The target is a two-component system response regulator from unclassified Candidatus Altiarchaeales.

Target sequence: MVKILVIDDSLFERKAVLDILQNNGYRDVIEASEGNEGILKCGVENPDIVLLDLRMPGTDGLYVLDRIMEINPETKIIITSIIRDKKTIDDCIKRGACKYISKPISEKKLISAINDLLEGNI

Starting nanobody, numbered sequentially along the chain: QVQLVESGGGLVQPGGRLRLSCAASGFIFRVLIDQWYRQSPGTERELVAAILVDDDYRDYGDSVKGRFTISRDNAKTTVYLEMNSLKPEDTATYYCSAPDQYKRYWGRGTQVTVSS

The two are predicted to dock like this:
């Protein structure tokens, strides 16, 4: 069973993502509403895939990305963000993110990204 | 190379107290999160406590909240578990654990027995 962690401070955004994941058969989904909770859950739950919001109050999303990669470099990280500039996207990929999805998150883009990551890991 | 060694376990009466220590030896570049787990025979390992090293963020299993405290001495790379108001159901082998890149390191465990 694929374990997915969703790190986003917005309850509305998190619930929208959870609905998409559940409707597409992903049932082992855990949540974090801020960066430190997300990092701790990566160390405790060892998720296969992390959806990480870059813009969370009080926490630099790039800091969180770096910490998750230090815990387990095999973690597949999909960045979600309203930020669209190429420099930020390239920086996330350089730091170890696998995919970058601009908000608003569409079901097709999210599920396609997850499927690509799962197929590439077999 | 990397070893985590627990100490401080033993036999204690209900309501008693113990302090577990976990010392790291060998090479650990970055320890971002330290964890205590416990396991009784015939059960799965369960999380007892976790601490983020850099942010001093802590979380506990529901059955131990308010009774146990995790802490860390960063200068000595030692993590502690202070156990108060111990109950018979706390009887278990206690393990410290830390992820480091591609590996998760485990200690050998220390037995805690709470019995009259």

All structures and binding outcomes here are predictions from modelled interfaces, not measurements.

## Mutant 1

Binder F29, in CDR1, has no stable contact with the target. Is the binder improved by F to G at position 29?

Prediction: It appears not; binding worsens. The mutant cannot be placed reliably, and the contacts do not explain why. Only improvements carry forward, so the starting nanobody stays the best design so far.

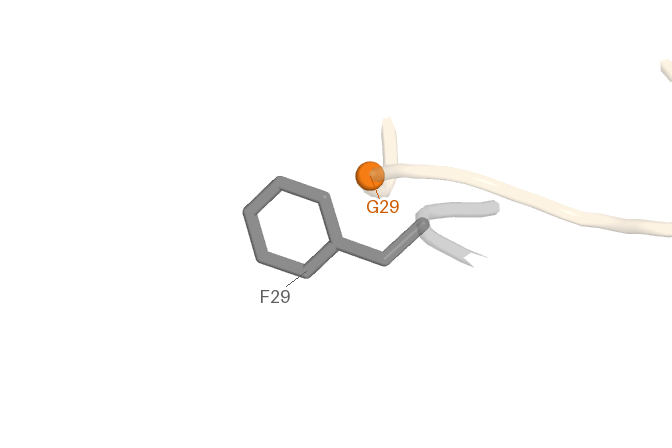
F to G at position 29, overlaid on the earlier pose, with the old side chain gray, the new orange and no target residue (otherwise blue) in range. In every panel, a dashed line is a polar contact in that particular model; the text goes by what most predictions agree on, which may be fewer bonds.

## Mutant 2

Binder Q35, in CDR1, hydrogen-bonds to the backbone of target G43. Does Q to R at position 35 improve binding, or is it a liability?

Prediction: It's a liability. No dependable pose emerges. Arginine may be too long to reproduce glutamine's bond to the backbone.

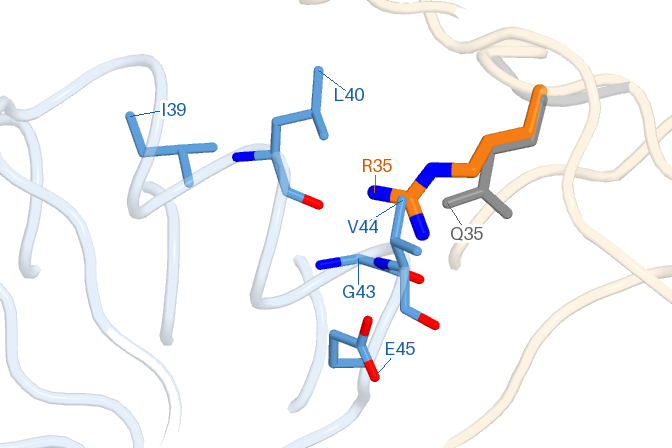
Q to R at position 35, overlaid beside target G43 and V44.

## Mutant 3

Binder L52, in CDR2, rests against N36, I39 and L40 on a target helix. Relative to the best design so far, does L to T at position 52 give a tighter or a looser binder?

Prediction: Looser. The binder's placement becomes uncertain. Threonine is probably too short and polar to cover this largely hydrophobic patch.

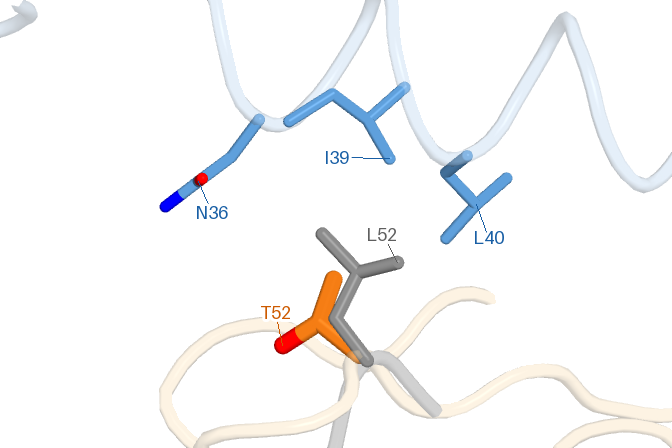
L to T at position 52, overlaid beside target N36, I39 and L40.

## Mutant 4

Is the binder improved by L to I at position 52, which exchanges the leucine touching target N36, I39 and L40 for its isomer?

Prediction: It appears not; binding worsens. No convincing complex emerges. Isoleucine is similarly hydrophobic but branches nearer the backbone, which suggests that shape matters here.

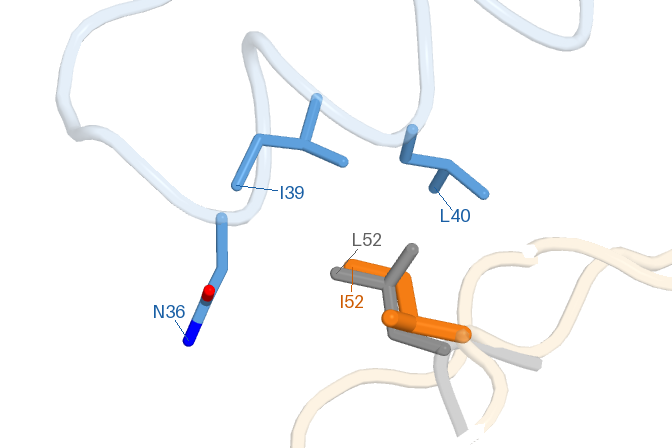
L to I at position 52, with target N36, I39 and L40.

## Mutant 5

Binder Q35 bonds to the target's G43 backbone, while D100, in CDR3, grazes target E70 and I71. Do Q to Y at position 35 and D to M at position 100 improve binding, or are they a liability?

Prediction: Neither; the pair is about neutral and is not kept. Y35 hydrogen-bonds to the backbone of target L40 and V44 and lies against G43 and V44. M100 makes no lasting contact, and binder D59 leaves target L40, so gains and losses may cancel.

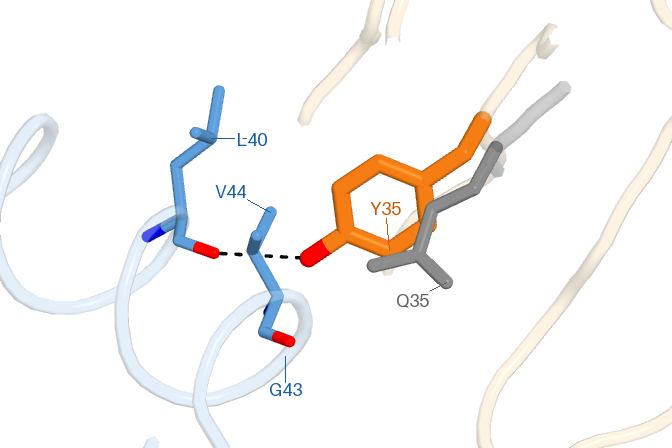
Q to Y at position 35, with target L40, G43 and V44.

## Mutant 6

Binder R30 forms a salt bridge with target E70 near the like-charged R67, L52 covers target N36, I39 and L40, and D54 brushes target Y63. Is binding tighter or looser with R to Y at position 30, L to Q at position 52 and D to E at position 54?

Prediction: Looser. The pose is unresolved. Losing the salt bridge or the leucine's packing could each contribute.

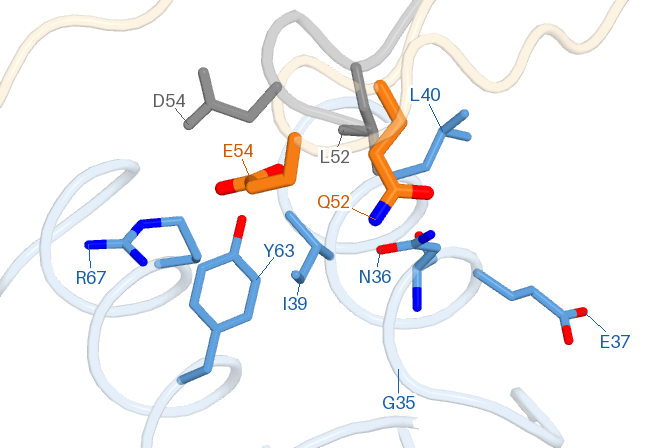
L to Q at position 52 and D to E at position 54, overlaid beside target N36, L40, Y63 and R67.

## Mutant 7

Is the binder improved by L to F at position 52, where its leucine meets target N36, I39 and L40?

Prediction: It appears not; binding worsens. The mutant has no clear placement. A rigid aromatic ring may fit this helix less well than leucine does.

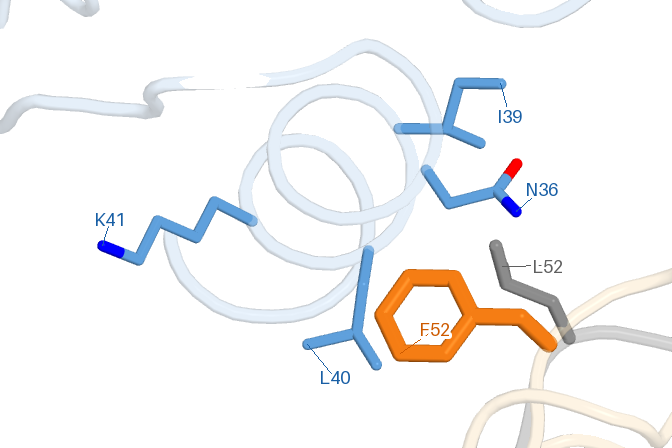
L to F at position 52, overlaid beside target N36, I39 and L40.

## Mutant 8

Binder L32 touches target R67 and E70, and D55 touches target N36 and hydrogen-bonds to Y63. Binder Q101 pairs backbones with target E70 and I71 and meets P73. Do L to N at position 32, D to L at position 55 and Q to E at position 101 improve binding, or are they a liability?

Prediction: They're a liability. No reliable pose is found. Repulsion between E101 and target E70 is one possibility, but the swaps cannot be separated.

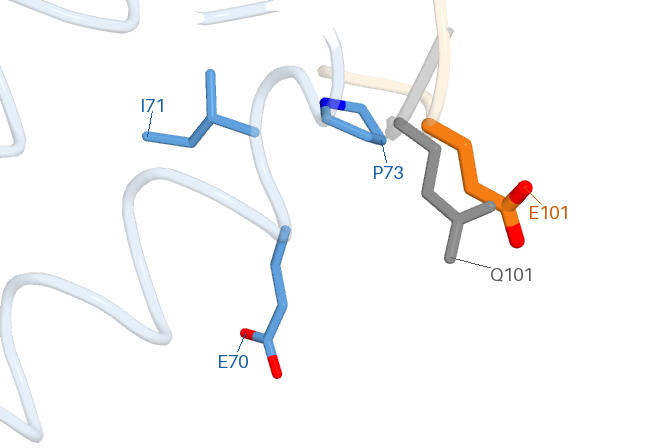
Q to E at position 101, overlaid beside target E70, I71 and P73.

## Mutant 9

Binder D59, in CDR2, touches target L40, and Y102, in CDR3, lies against target P73 and E74. Is binding tighter or looser with D to F at position 59 and Y to R at position 102?

Prediction: Looser. The complex is too uncertain for its contacts to show which swap is responsible.

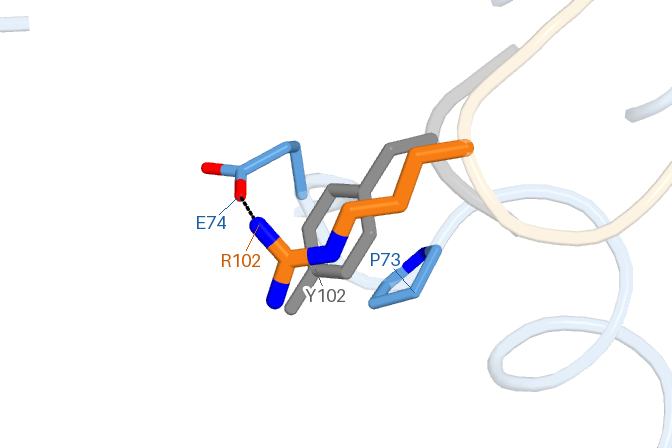
Y to R at position 102, with target P73 and E74.

## Mutant 10

Binder Q35 bonds to the backbone of target G43. Is the binder improved by Q to Y at position 35 alone?

Prediction: It appears not; binding worsens. The binder finds no settled position. Tyrosine's tolerance in mutant 5 seems to depend on M100, though the contacts do not show how.

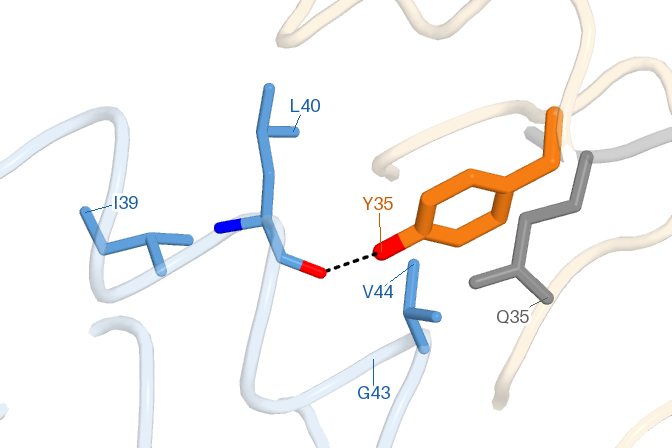
Q to Y at position 35, with target I39, L40, G43 and V44.

## Mutant 11

Binder L52 covers target N36, I39 and L40. Binder D100 grazes target E70 and I71, while Q101 bonds to their backbone and touches target P73. Do L to Y at position 52, D to I at position 100 and Q to I at position 101 improve binding, or are they a liability?

Prediction: They're a liability. The pose is doubtful. Given the single swaps at position 52, losing leucine may be enough to explain this.

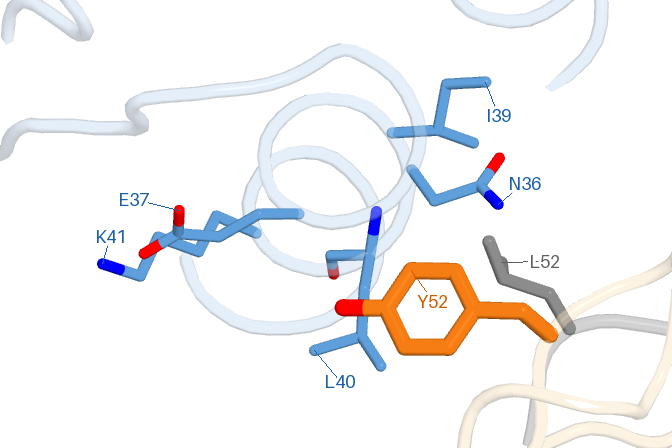
L to Y at position 52, overlaid beside target N36, I39 and L40.

## Mutant 12

Binder Y57, in CDR2, lies over target N36, E37 and L40, and Y102 meets target P73 and E74. Is binding tighter or looser with Y to M at position 57 and Y to R at position 102?

Prediction: Neither; affinity roughly matches the best design so far, still the starting nanobody. M57 keeps the same neighbors, suggesting that a ring is not essential, while R102 only skims target M69, E70 and R95. Binder D55 gains a hydrogen bond to target N36 but nears the like-charged E34, and binder L32, A50 and Q101 lose contacts.

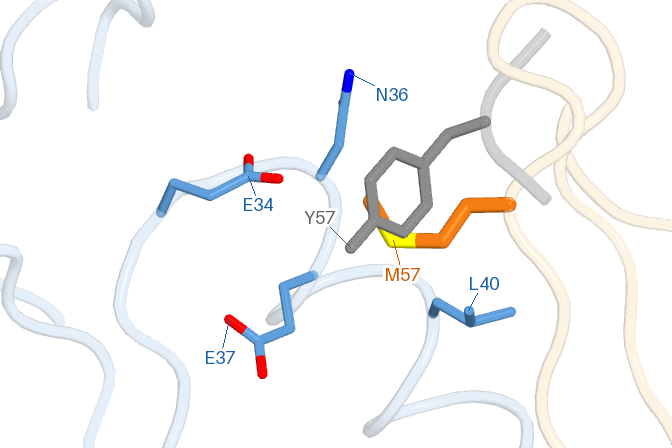
Y to M at position 57, with target E34, N36, E37 and L40.

## Mutant 13

Binder D55, in CDR2, touches target N36 and hydrogen-bonds to Y63. Is the binder improved by D to T at position 55?

Prediction: It appears so, by a large margin, and the swap is kept. T55 both touches and hydrogen-bonds to target N36, while binder L32 leaves target R67. A small, neutral hydroxyl side chain probably suits this spot, near acidic target E34 and E37, better than a negative charge.

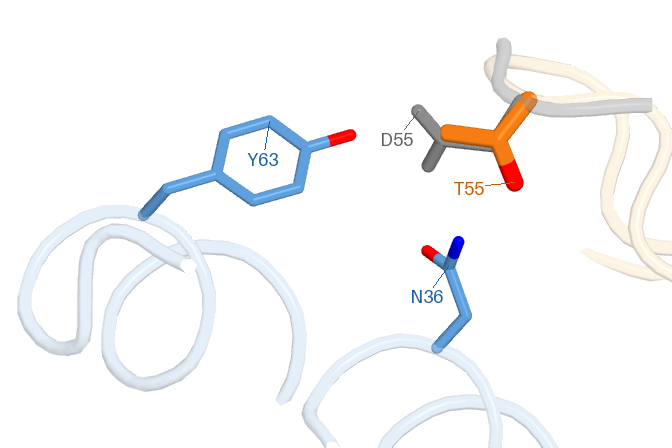
D to T at position 55, with target N36 and Y63.

## Mutant 14

Binder D100 now has no consistent target contact. Does D to F at position 100 improve binding, or is it a liability?

Prediction: It's a liability. F100 finds no partner either. Binder L32 regains target R67, but binder L52 and D59 lose their packing against target L40, so the harm may be indirect.

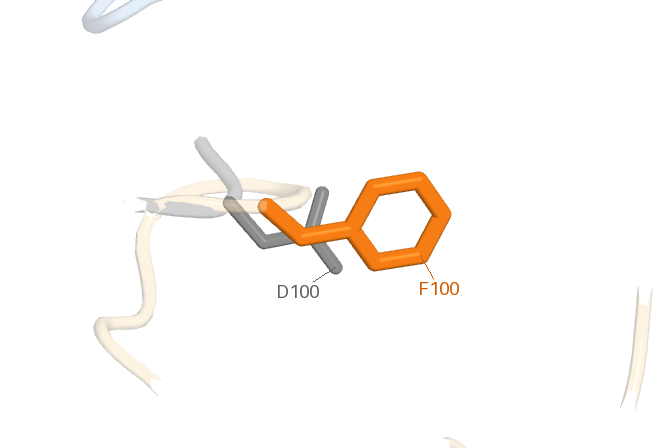
D to F at position 100, with no target residue in range.

## Mutant 15

Binder L32 touches target E70 and I71, and I33 touches target L40 and G43. Binder L52 and Y57 together cover target N36, E37, I39 and L40. Is binding tighter or looser with L to I at position 32, I to R at position 33, L to A at position 52 and Y to K at position 57?

Prediction: Far looser. No trustworthy pose remains. Shrinking L52 and placing charges around target L40 plausibly spoils the hydrophobic packing, though no swap is isolated.

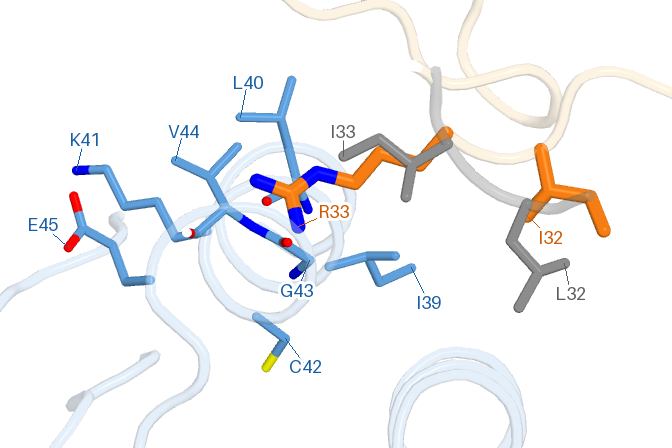
L to I at position 32 and I to R at position 33, overlaid beside target I39, L40, G43 and V44.

## Mutant 16

Binder L32 touches target E70 and I71, and D100 has no regular partner. Binder Q101 meets target P73, and Y102 meets target P73 and E74. Is the binder improved by L to Y at position 32, D to F at position 100, Q to R at position 101 and Y to G at position 102?

Prediction: It appears so, and all four are kept. Y32 rests on target R67 and E70, while F100 only brushes E70 and I71. R101 pairs backbones with target E70 and I71 and takes over the E70 salt bridge from binder R30. G102 adds a backbone bond to target I71. CDR3 may now fit this helix end better, but the credit belongs to the set.

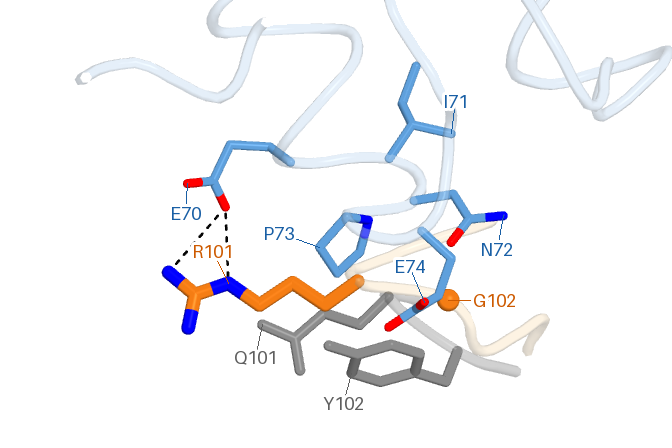
Q to R at position 101 and Y to G at position 102, with target E70, I71, P73 and E74.

## Mutant 17

Binder I33, in CDR1, now touches target L40 and I71, while V53, in CDR2, lacks a stable contact. Do I to Q at position 33 and V to L at position 53 improve binding, or are they a liability?

Prediction: They improve binding, and both are kept. Q33 stays against target L40 and hydrogen-bonds to the I39 backbone, while L53 remains unengaged. The new bond is a plausible cause, though neither swap is tested alone.

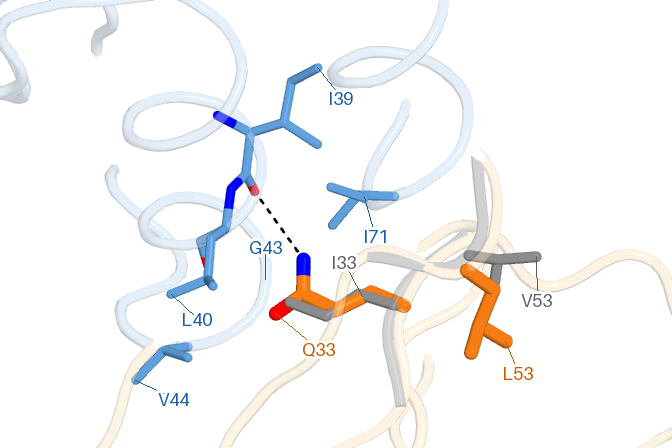
I to Q at position 33 and V to L at position 53, with target I39, L40 and I71.

## Mutant 18

In CDR2, binder A50 touches target L40, and D54 now hydrogen-bonds to target Y63 and forms a salt bridge with R67. Is binding tighter or looser with A to T at position 50 and D to G at position 54?

Prediction: Far looser. T50 still meets target L40, but G54 loses both polar links. Binder Q33 also stops packing against L40, and Q35 loses its bond to target G43. The missing carboxylate, crowding by threonine or both may be responsible.

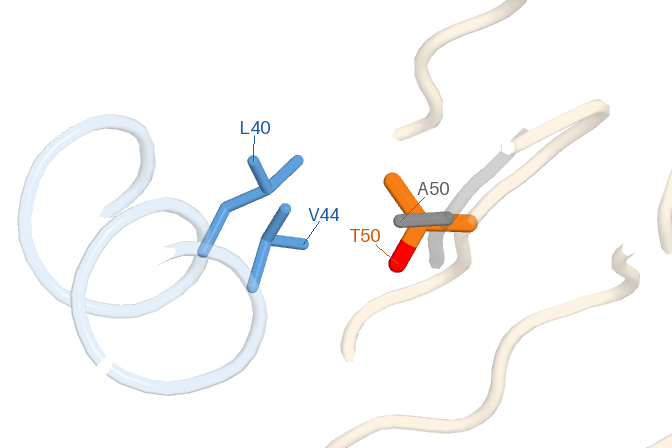
A to T at position 50, with target L40 and V44.

## Mutant 19

Binder F29 and D56 make no lasting target contact, while R104, in CDR3, bonds to the backbone of target G43. Is the binder improved by F to G at position 29, D to G at position 56 and R to E at position 104?

Prediction: It appears so, and all three are kept. Neither glycine engages the target, and E104 only grazes target G43 and N46. Binder Q33 shifts its hydrogen bond from the target's I39 backbone to L40, and Q35 from G43 to V44. The binder may sit differently, but the contacts do not clearly explain the gain, and G29 alone hurts in mutant 1.

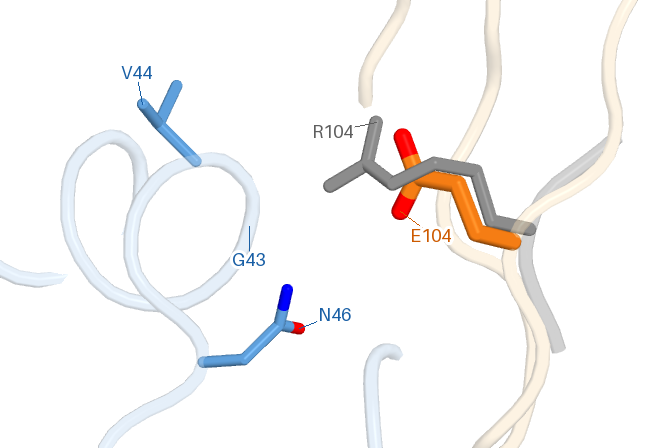
R to E at position 104, with target G43, V44 and N46.

## The overall best design

Mutant 19, which includes the swaps of mutants 13, 16 and 17, is predicted to bind far better than the starting nanobody, with a confidently modelled interface.

Final sequence: QVQLVESGGGLVQPGGRLRLSCAASGFIGRVYQDQWYRQSPGTERELVAAILLDTGYRDYGDSVKGRFTISRDNAKTTVYLEMNSLKPEDTATYYCSAPFRGKEYWGRGTQVTVSS

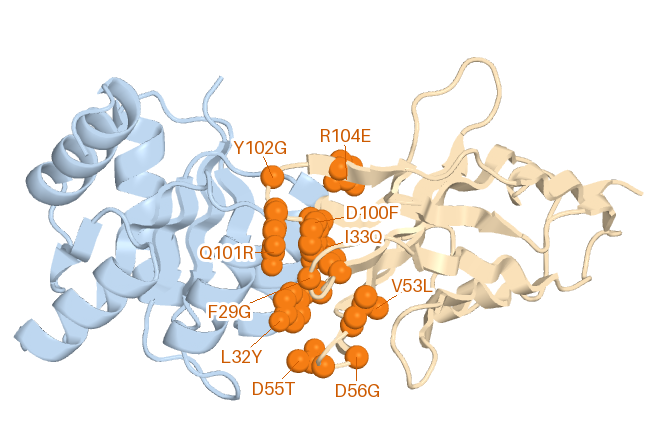
The final complex, with the target pale blue, the binder pale orange and the changed side chains as orange spheres.

## What this target wants

Along the target helix from N36 to V44, the predictions favor packing around L40 by binder A50, L52, Y57 and D59, with framework L47 against V44. Position 52 prefers leucine, while 57 seems to tolerate methionine. Glutamines at 33 and 35 reach the target backbone, and threonine in place of aspartate at 55 gives the only gain traced to a single swap.

From target Y63 to I71, they favor a combination: acidic D54 facing Y63 and R67, aromatic Y32 over R67 and E70, P99 against I71, and basic R101 pairing with E70. Binder R101 and G102 also supply backbone hydrogen bonds.

The predictions argue against smaller, beta-branched or aromatic residues at 52, arginine or tyrosine alone at 35, and enlarging A50 while removing D54. G29 and F100 are unfavorable alone yet appear in improved combinations, so their value seems to depend on the rest of the binder.